# Recognition of a DUF1653 domain-containing protein by a minibinder

The starting design was a 90-residue minibinder directed against a DUF1653 domain-containing protein. All structures and binding outcomes described here were computed, and none was measured experimentally.

Target sequence: MNVLQEDRSMQLQPGLYRHYKGPQYRVFSVARHSETEEEVVFYQALYGDFGMWVRPLSMFLESVEVDGEHVPRFALVEAEPSLFSRT

Starting binder sequence: NEGEEEVEEVEVDAETKEFEAKDEDVAIAVRAVVKMALMLVTEPVDVIRIRATRRGKRFTLDVSFYRGGEVVDKFYFKISKEMAEIIAAQ

Here is the predicted structure of the unmutated complex.
């Protein structure tokens, strides 16, 4: 039984991600609003002033169309230790 | 430590961000989560109450924002000790 399949919210792997336009970001955490159940992702730009951002999880997980191909907006490059058990 | 949870409730002054925590790892997690949670606040708050549940190196934090004794927003965070240390150091 894979318990993680029953709770897909909060399953974003923290770690290093690459935006489809090239820049890299570090994902730290997902938060859930108690009333609306909206989930947001906290991440940091690894360029410029290294600013912290918060965006809807659904937007972070979107695919975008580039030259007729669907690619993830943010693709995992290197995982940090997971918040979730794998065994 | 399997099946054992350590729970600590922490009250944070939203202006000064001062608080007291018994567990040093809880203190780190609270500092990190306060930084993140304040990015979500859209109205004035004076107190942040956090119920931190620790299982080893993993934390679950239930965050409630207050203004004048009333809850104005609530969020739920999951964070590892490693990620909390990175955020708290910034």

The binder lay across a site built mostly from the target's β-strands. Its fourth strand ran along the target's edge, where binder Lys74, Tyr76 and Lys78 made backbone hydrogen bonds with target Ser34, Arg32 and Ser29, respectively. From the binder's first helix, Met36, Met39 and Leu40 gathered around target Phe42, as did Phe77 from the fourth strand. The second helix covered target Phe28 with Met83, Ile86 and Ile87.

Each design was made from, and compared with, the best one so far, called the reference. Mutations, which always refer to the binder, were carried forward only when a design ranked better.

## 1. p.Leu40Gln and p.Asp73Asn

Together, p.Leu40Gln and p.Asp73Asn sharply decreased predicted affinity, and the starting design remained the reference. Binder Leu40 had rested against target Val40, Phe42 and Val54, while Asp73, in the fourth strand, had hydrogen-bonded to target His33. The mutant could not be placed reliably on the target. A polar amide would suit that hydrophobic patch poorly, but removing the charge beside His33 may also have contributed.

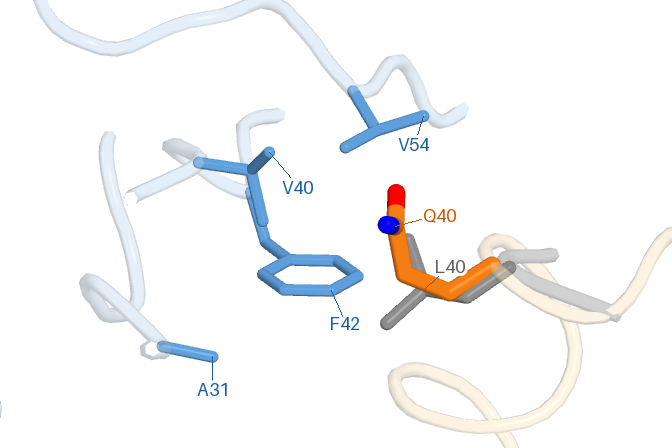
The p.Leu40Gln site with target Ala31, Val40, Phe42 and Val54, showing the old side chain in gray, the new one in orange and target residues in blue. These views use one predicted model apiece and draw its polar contacts as dashes; the text counts only contacts that most of the models share.

## 2. p.Tyr76Glu

With p.Tyr76Glu, predicted affinity increased, and this design became the reference. Binder Tyr76 had engaged target Arg32 through a hydrogen bond between their backbones. Glutamate preserved that bond and added a salt bridge to the arginine side chain, a likely source of the gain. Nearby, binder Lys78 acquired a backbone bond with target Val30 and lost contact with target Met10.

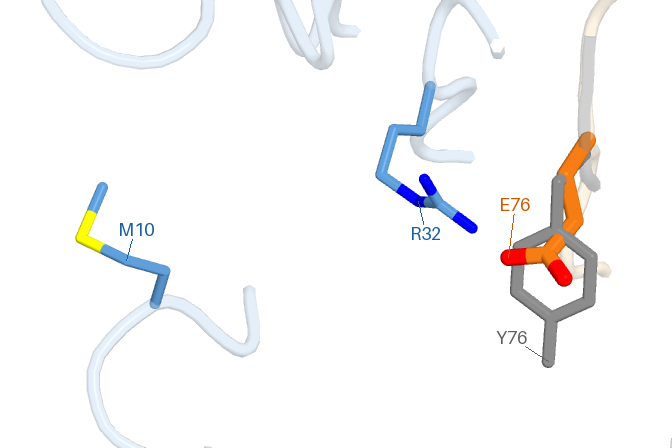
The p.Tyr76Glu site with target Met10 and Arg32.

## 3. p.Phe77Trp

The p.Phe77Trp design ranked worse and was set aside. Tryptophan met target Ala31 and Phe42, as phenylalanine had, but its neighbors suffered. Binder Lys78 lost its backbone bonds to target Ser29 and Val30, and binder Met36 no longer reached Ser29. The larger ring probably pushed the paired strands out of alignment.

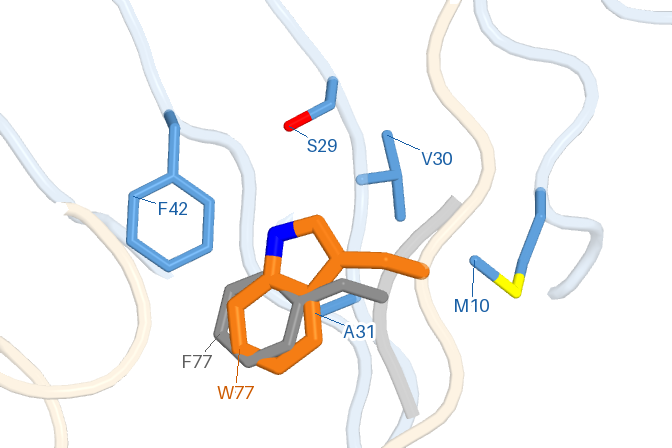
The p.Phe77Trp site with target Ser29, Val30, Ala31 and Phe42.

## 4. p.Met39Phe

Predicted affinity fell steeply with p.Met39Phe, which was discarded. In the reference, binder Met39 nestled among target Phe42, Met52, Trp53 and Val54, whereas the mutant yielded no dependable model of the complex. Both side chains are hydrophobic, so shape was the likelier problem: a flexible methionine can follow a surface that a rigid ring cannot.

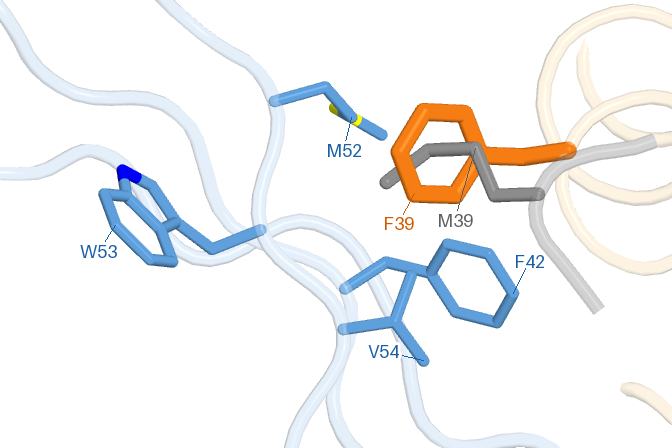
The p.Met39Phe site with target Phe42, Met52, Trp53 and Val54.

## 5. p.Phe75Leu

The design carrying p.Phe75Leu ranked far worse, leaving the reference unchanged. Binder Phe75, in the fourth strand, had lain against target His33, and with leucine the binder's position became uncertain. A flat aromatic ring may suit the histidine better than a branched aliphatic group, although that contact alone hardly explained so large a decline.

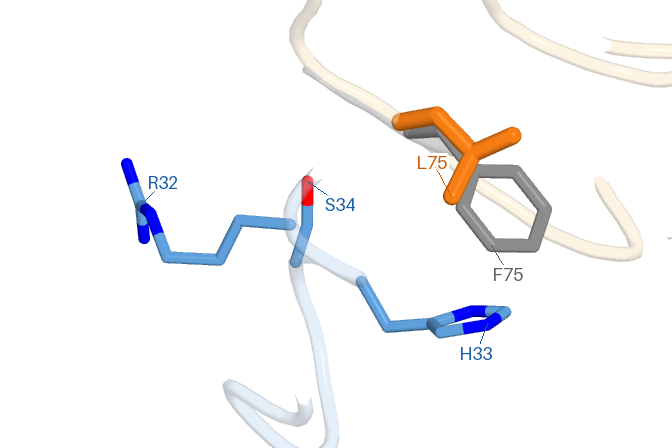
The p.Phe75Leu site with target Arg32, His33 and Ser34.

## 6. p.Phe77Tyr

Introducing p.Phe77Tyr decreased predicted affinity, so phenylalanine stayed. Its ring had contacted target Ala31 and Phe42, but the tyrosine's contacts could not be established because the modelled complex was unreliable. Taken with the tryptophan result, this suggested a snug, nonpolar space with little tolerance for added bulk or a hydrogen-bonding group.

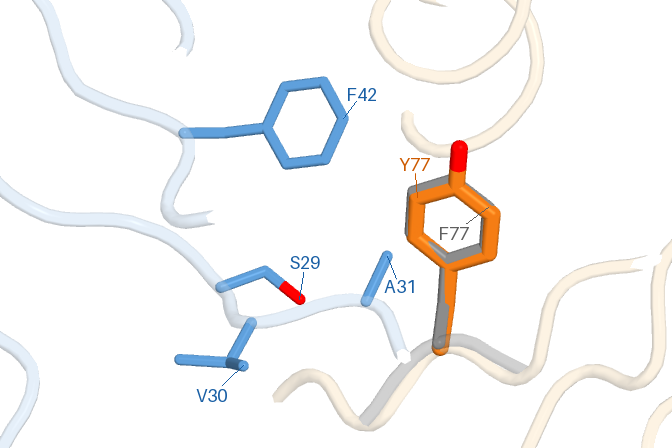
The p.Phe77Tyr site with target Ser29, Val30, Ala31 and Phe42.

## 7. p.Lys57Arg

Predicted affinity was essentially unchanged by p.Lys57Arg, and the mutation was not retained. Lys57, in a binder loop, had no persistent contact with the target, and arginine only grazed target Ser82. Binder Glu82 also came against target Glu80. Exchanging one positive side chain for another at the rim appeared to matter little.

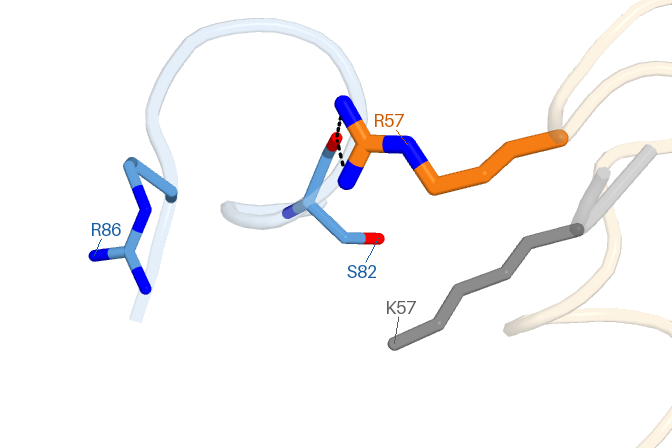
The p.Lys57Arg site with target Ser82 and Arg86.

## 8. p.Lys78Ala and p.Met83Trp

The combination of p.Lys78Ala and p.Met83Trp ranked about level with the reference and did not replace it. Binder Ala78 kept the bonds to target Ser29 and Val30, consistent with their use of the binder's main chain. In the second helix, Trp83 retained methionine's contacts with target Arg26 and Phe28, but not with target Glu80. Target Phe28 also gained binder Met36 as a partner and lost binder Ile86. Either both mutations were tolerated or their effects offset each other.

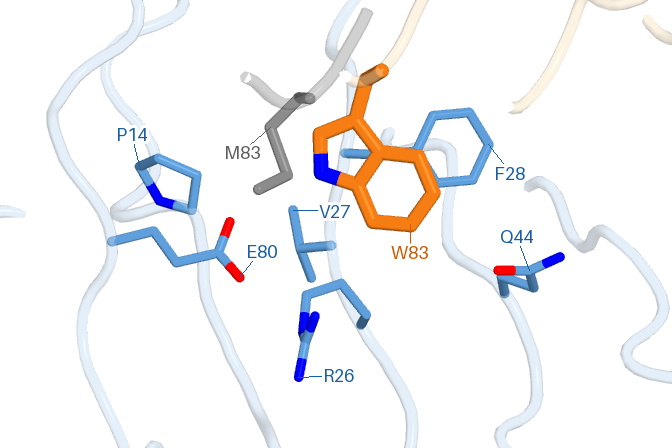
The p.Met83Trp site with target Pro14, Arg26, Phe28 and Glu80.

## 9. p.Met39Gln and p.Gln90Leu

Pairing p.Met39Gln with p.Gln90Leu decreased predicted affinity, and neither was kept. Binder Gln39 only brushed target Phe42, Met52 and Val54, and no longer reached Trp53. At the binder's C-terminus, Leu90 gave up a hydrogen bond to target Gln44 for faint contacts with Gln44 and Met52. Hydrophobic packing and a polar bond thus weakened together, and their shares of the loss could not be separated.

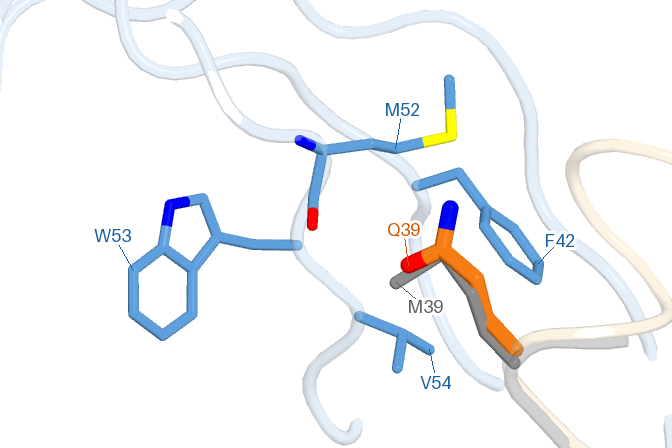
The p.Met39Gln site with target Phe42, Met52, Trp53 and Val54.

## 10. p.Lys78Tyr

The p.Lys78Tyr design ranked better and became the reference, with Glu76 carried along. Binder Tyr78 maintained the backbone bonds to target Ser29 and Val30 and added a hydrogen bond to target Arg32. The gain plausibly came from offering the arginine a neutral hydrogen-bonding partner in place of another positive charge.

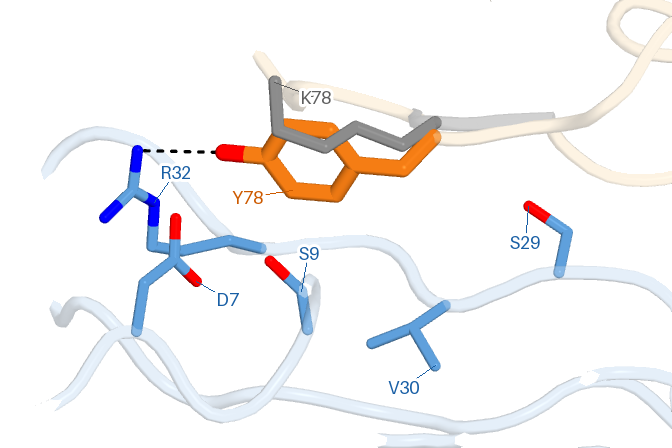
The p.Lys78Tyr site with target Ser9, Ser29, Val30 and Arg32.

## 11. p.Met36Thr

A large decrease in predicted affinity followed p.Met36Thr, and the reference stood. Binder Met36 had extended from the first helix to target Ser29 and Phe42, but the mutant had no convincing bound arrangement. Threonine was probably too short and polar to fill that space, and its β-branching is also unfavorable in helices.

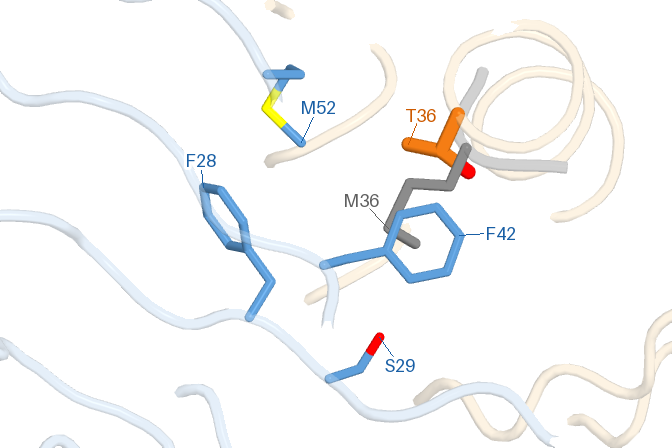
The p.Met36Thr site with target Phe28, Ser29, Phe42 and Met52.

## 12. p.Arg58Gln

With p.Arg58Gln, the ranking hardly moved, so arginine remained. From the binder's third strand, Arg58 had only skimmed target Leu83 and Phe84, and glutamine made no lasting contact. Binder Met83 also lost touch with target Arg26. These peripheral contacts seemed to contribute little.

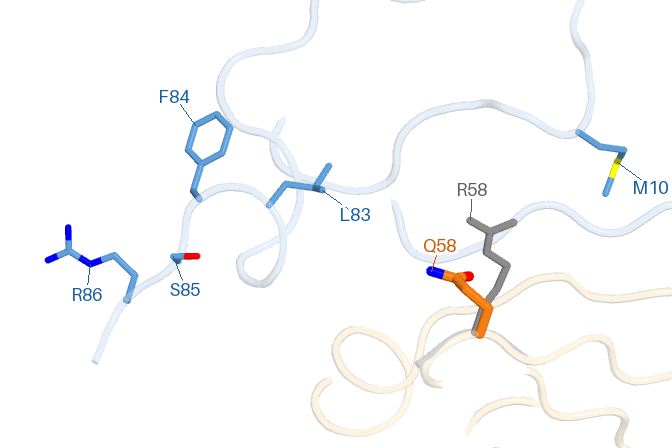
The p.Arg58Gln site with target Leu83 and Phe84.

## 13. p.Leu40Glu and p.Gln90His

The design combining p.Leu40Glu and p.Gln90His ranked far worse and was dropped. Binder Leu40 had contacted target Val40 and Phe42, and binder Gln90 had hydrogen-bonded to target Gln44. No trustworthy placement emerged for the mutant. Burying a carboxylate against nonpolar residues is costly, which would fit the earlier decline with glutamine at this position, but Leu40 was never mutated alone.

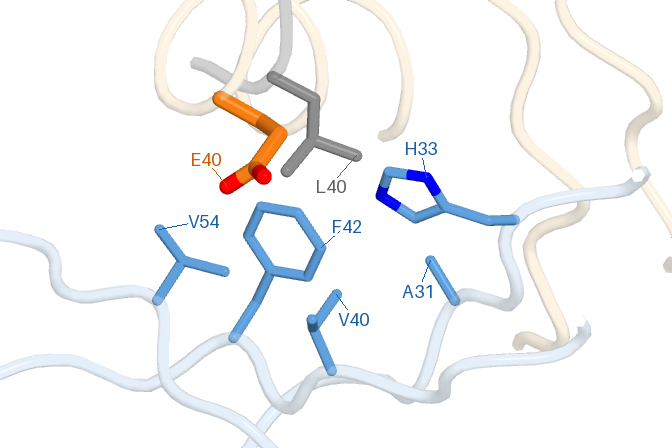
The p.Leu40Glu site with target Ala31, Val40, Phe42 and Val54.

## 14. p.Ile87Val

Predicted affinity increased with p.Ile87Val, which joined Glu76 and Tyr78 in a new reference. In the preceding reference, binder Ile87 contacted only target Phe28, whereas valine met both Phe28 and Met52. Removing a methylene group may have let the second helix settle more closely while keeping the contact hydrophobic.

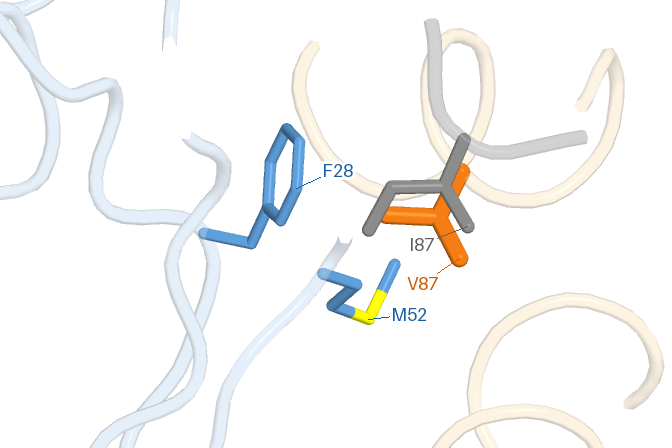
The p.Ile87Val site with target Phe28 and Met52.

## 15. p.Met39Ile and p.Phe75Val

Combining p.Met39Ile with p.Phe75Val greatly decreased predicted affinity, and both were rejected. Binder Ile39 still met target Phe42 but lost Met52, Trp53 and Val54, suggesting that the branched side chain lacked methionine's reach. Binder Val75 still touched target His33, and Tyr78 gained contact with target Ser9. Both mutated positions had been sensitive to single substitutions, so either could have driven the decline.

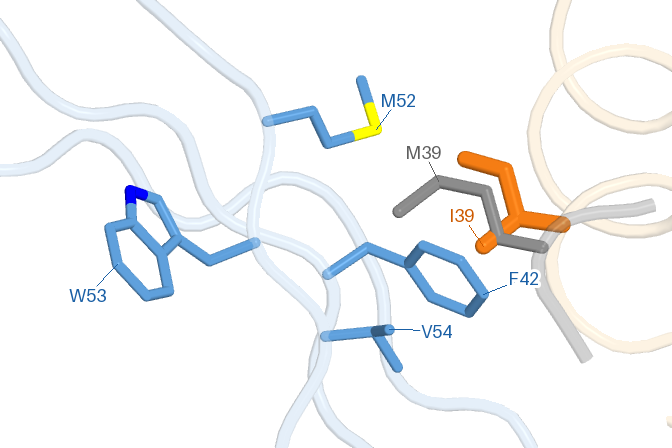
The p.Met39Ile site with target Phe42, Met52, Trp53 and Val54.

## 16. p.Phe75Tyr and p.Glu82Thr

The design with p.Phe75Tyr and p.Glu82Thr ranked better and took over as the reference. Binder Tyr75 kept an aromatic ring against target His33 and also contacted target Arg32. In the second helix, binder Glu82 had sat close to the like-charged target Glu80, which neutral threonine touched only lightly. Binder Leu40, meanwhile, lost contact with target Val40. Broader ring packing, relief of repulsion or both could explain the improvement.

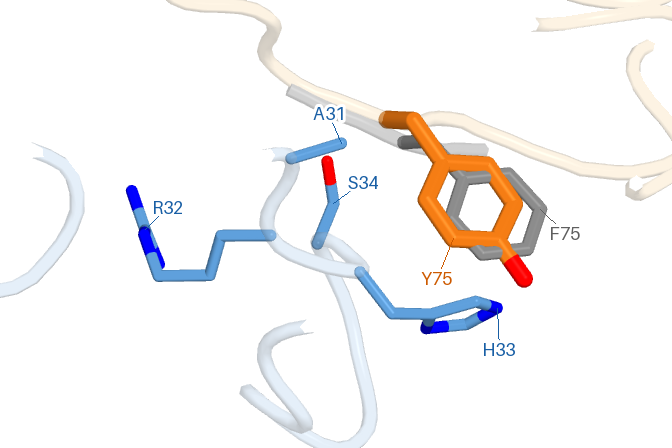
The p.Phe75Tyr site with target Arg32 and His33.

## The resulting complex

The best design overall carried p.Phe75Tyr, p.Tyr76Glu, p.Lys78Tyr, p.Glu82Thr and p.Ile87Val. It ranked far better than the starting design, and its interface was predicted with confidence. In this model, binder Tyr78 lay against target Ser9 and Met10, and its earlier hydrogen bond to Arg32 was no longer evident.

Final binder sequence: NEGEEEVEEVEVDAETKEFEAKDEDVAIAVRAVVKMALMLVTEPVDVIRIRATRRGKRFTLDVSFYRGGEVVDKYEFYISKTMAEIVAAQ

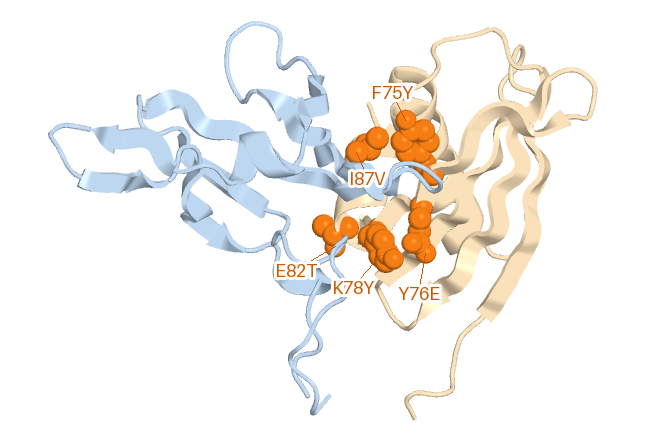
The whole final complex, with the target in pale blue, the binder in pale orange and side chains that differ from the start as orange spheres.

## What the target favored

The predictions favored a binder strand paired with the target edge from Ser29 to Ser34. Along it, they preferred an aromatic ring at binder position 75 beside target His33, glutamate at 76 opposite target Arg32, phenylalanine at 77 against target Ala31 and Phe42, and tyrosine at 78. Shrinking the side chain at 75 to leucine or enlarging the ring at 77 was disfavored.

Around target Phe42, the models favored long, flexible methionines at binder positions 36 and 39. Every replacement tried there ranked worse or far worse. Polar or charged residues at binder position 40 also seemed best avoided, although that evidence came from paired mutations.

At the second helix, the predictions favored a compact valine at binder position 87 against target Phe28 and Met52 and, less certainly, an uncharged residue at 82 near target Glu80. Binder Asp73 and Gln90 supplied hydrogen bonds whose individual value remained unresolved, while the mutations at peripheral positions 57 and 58 made little predicted difference.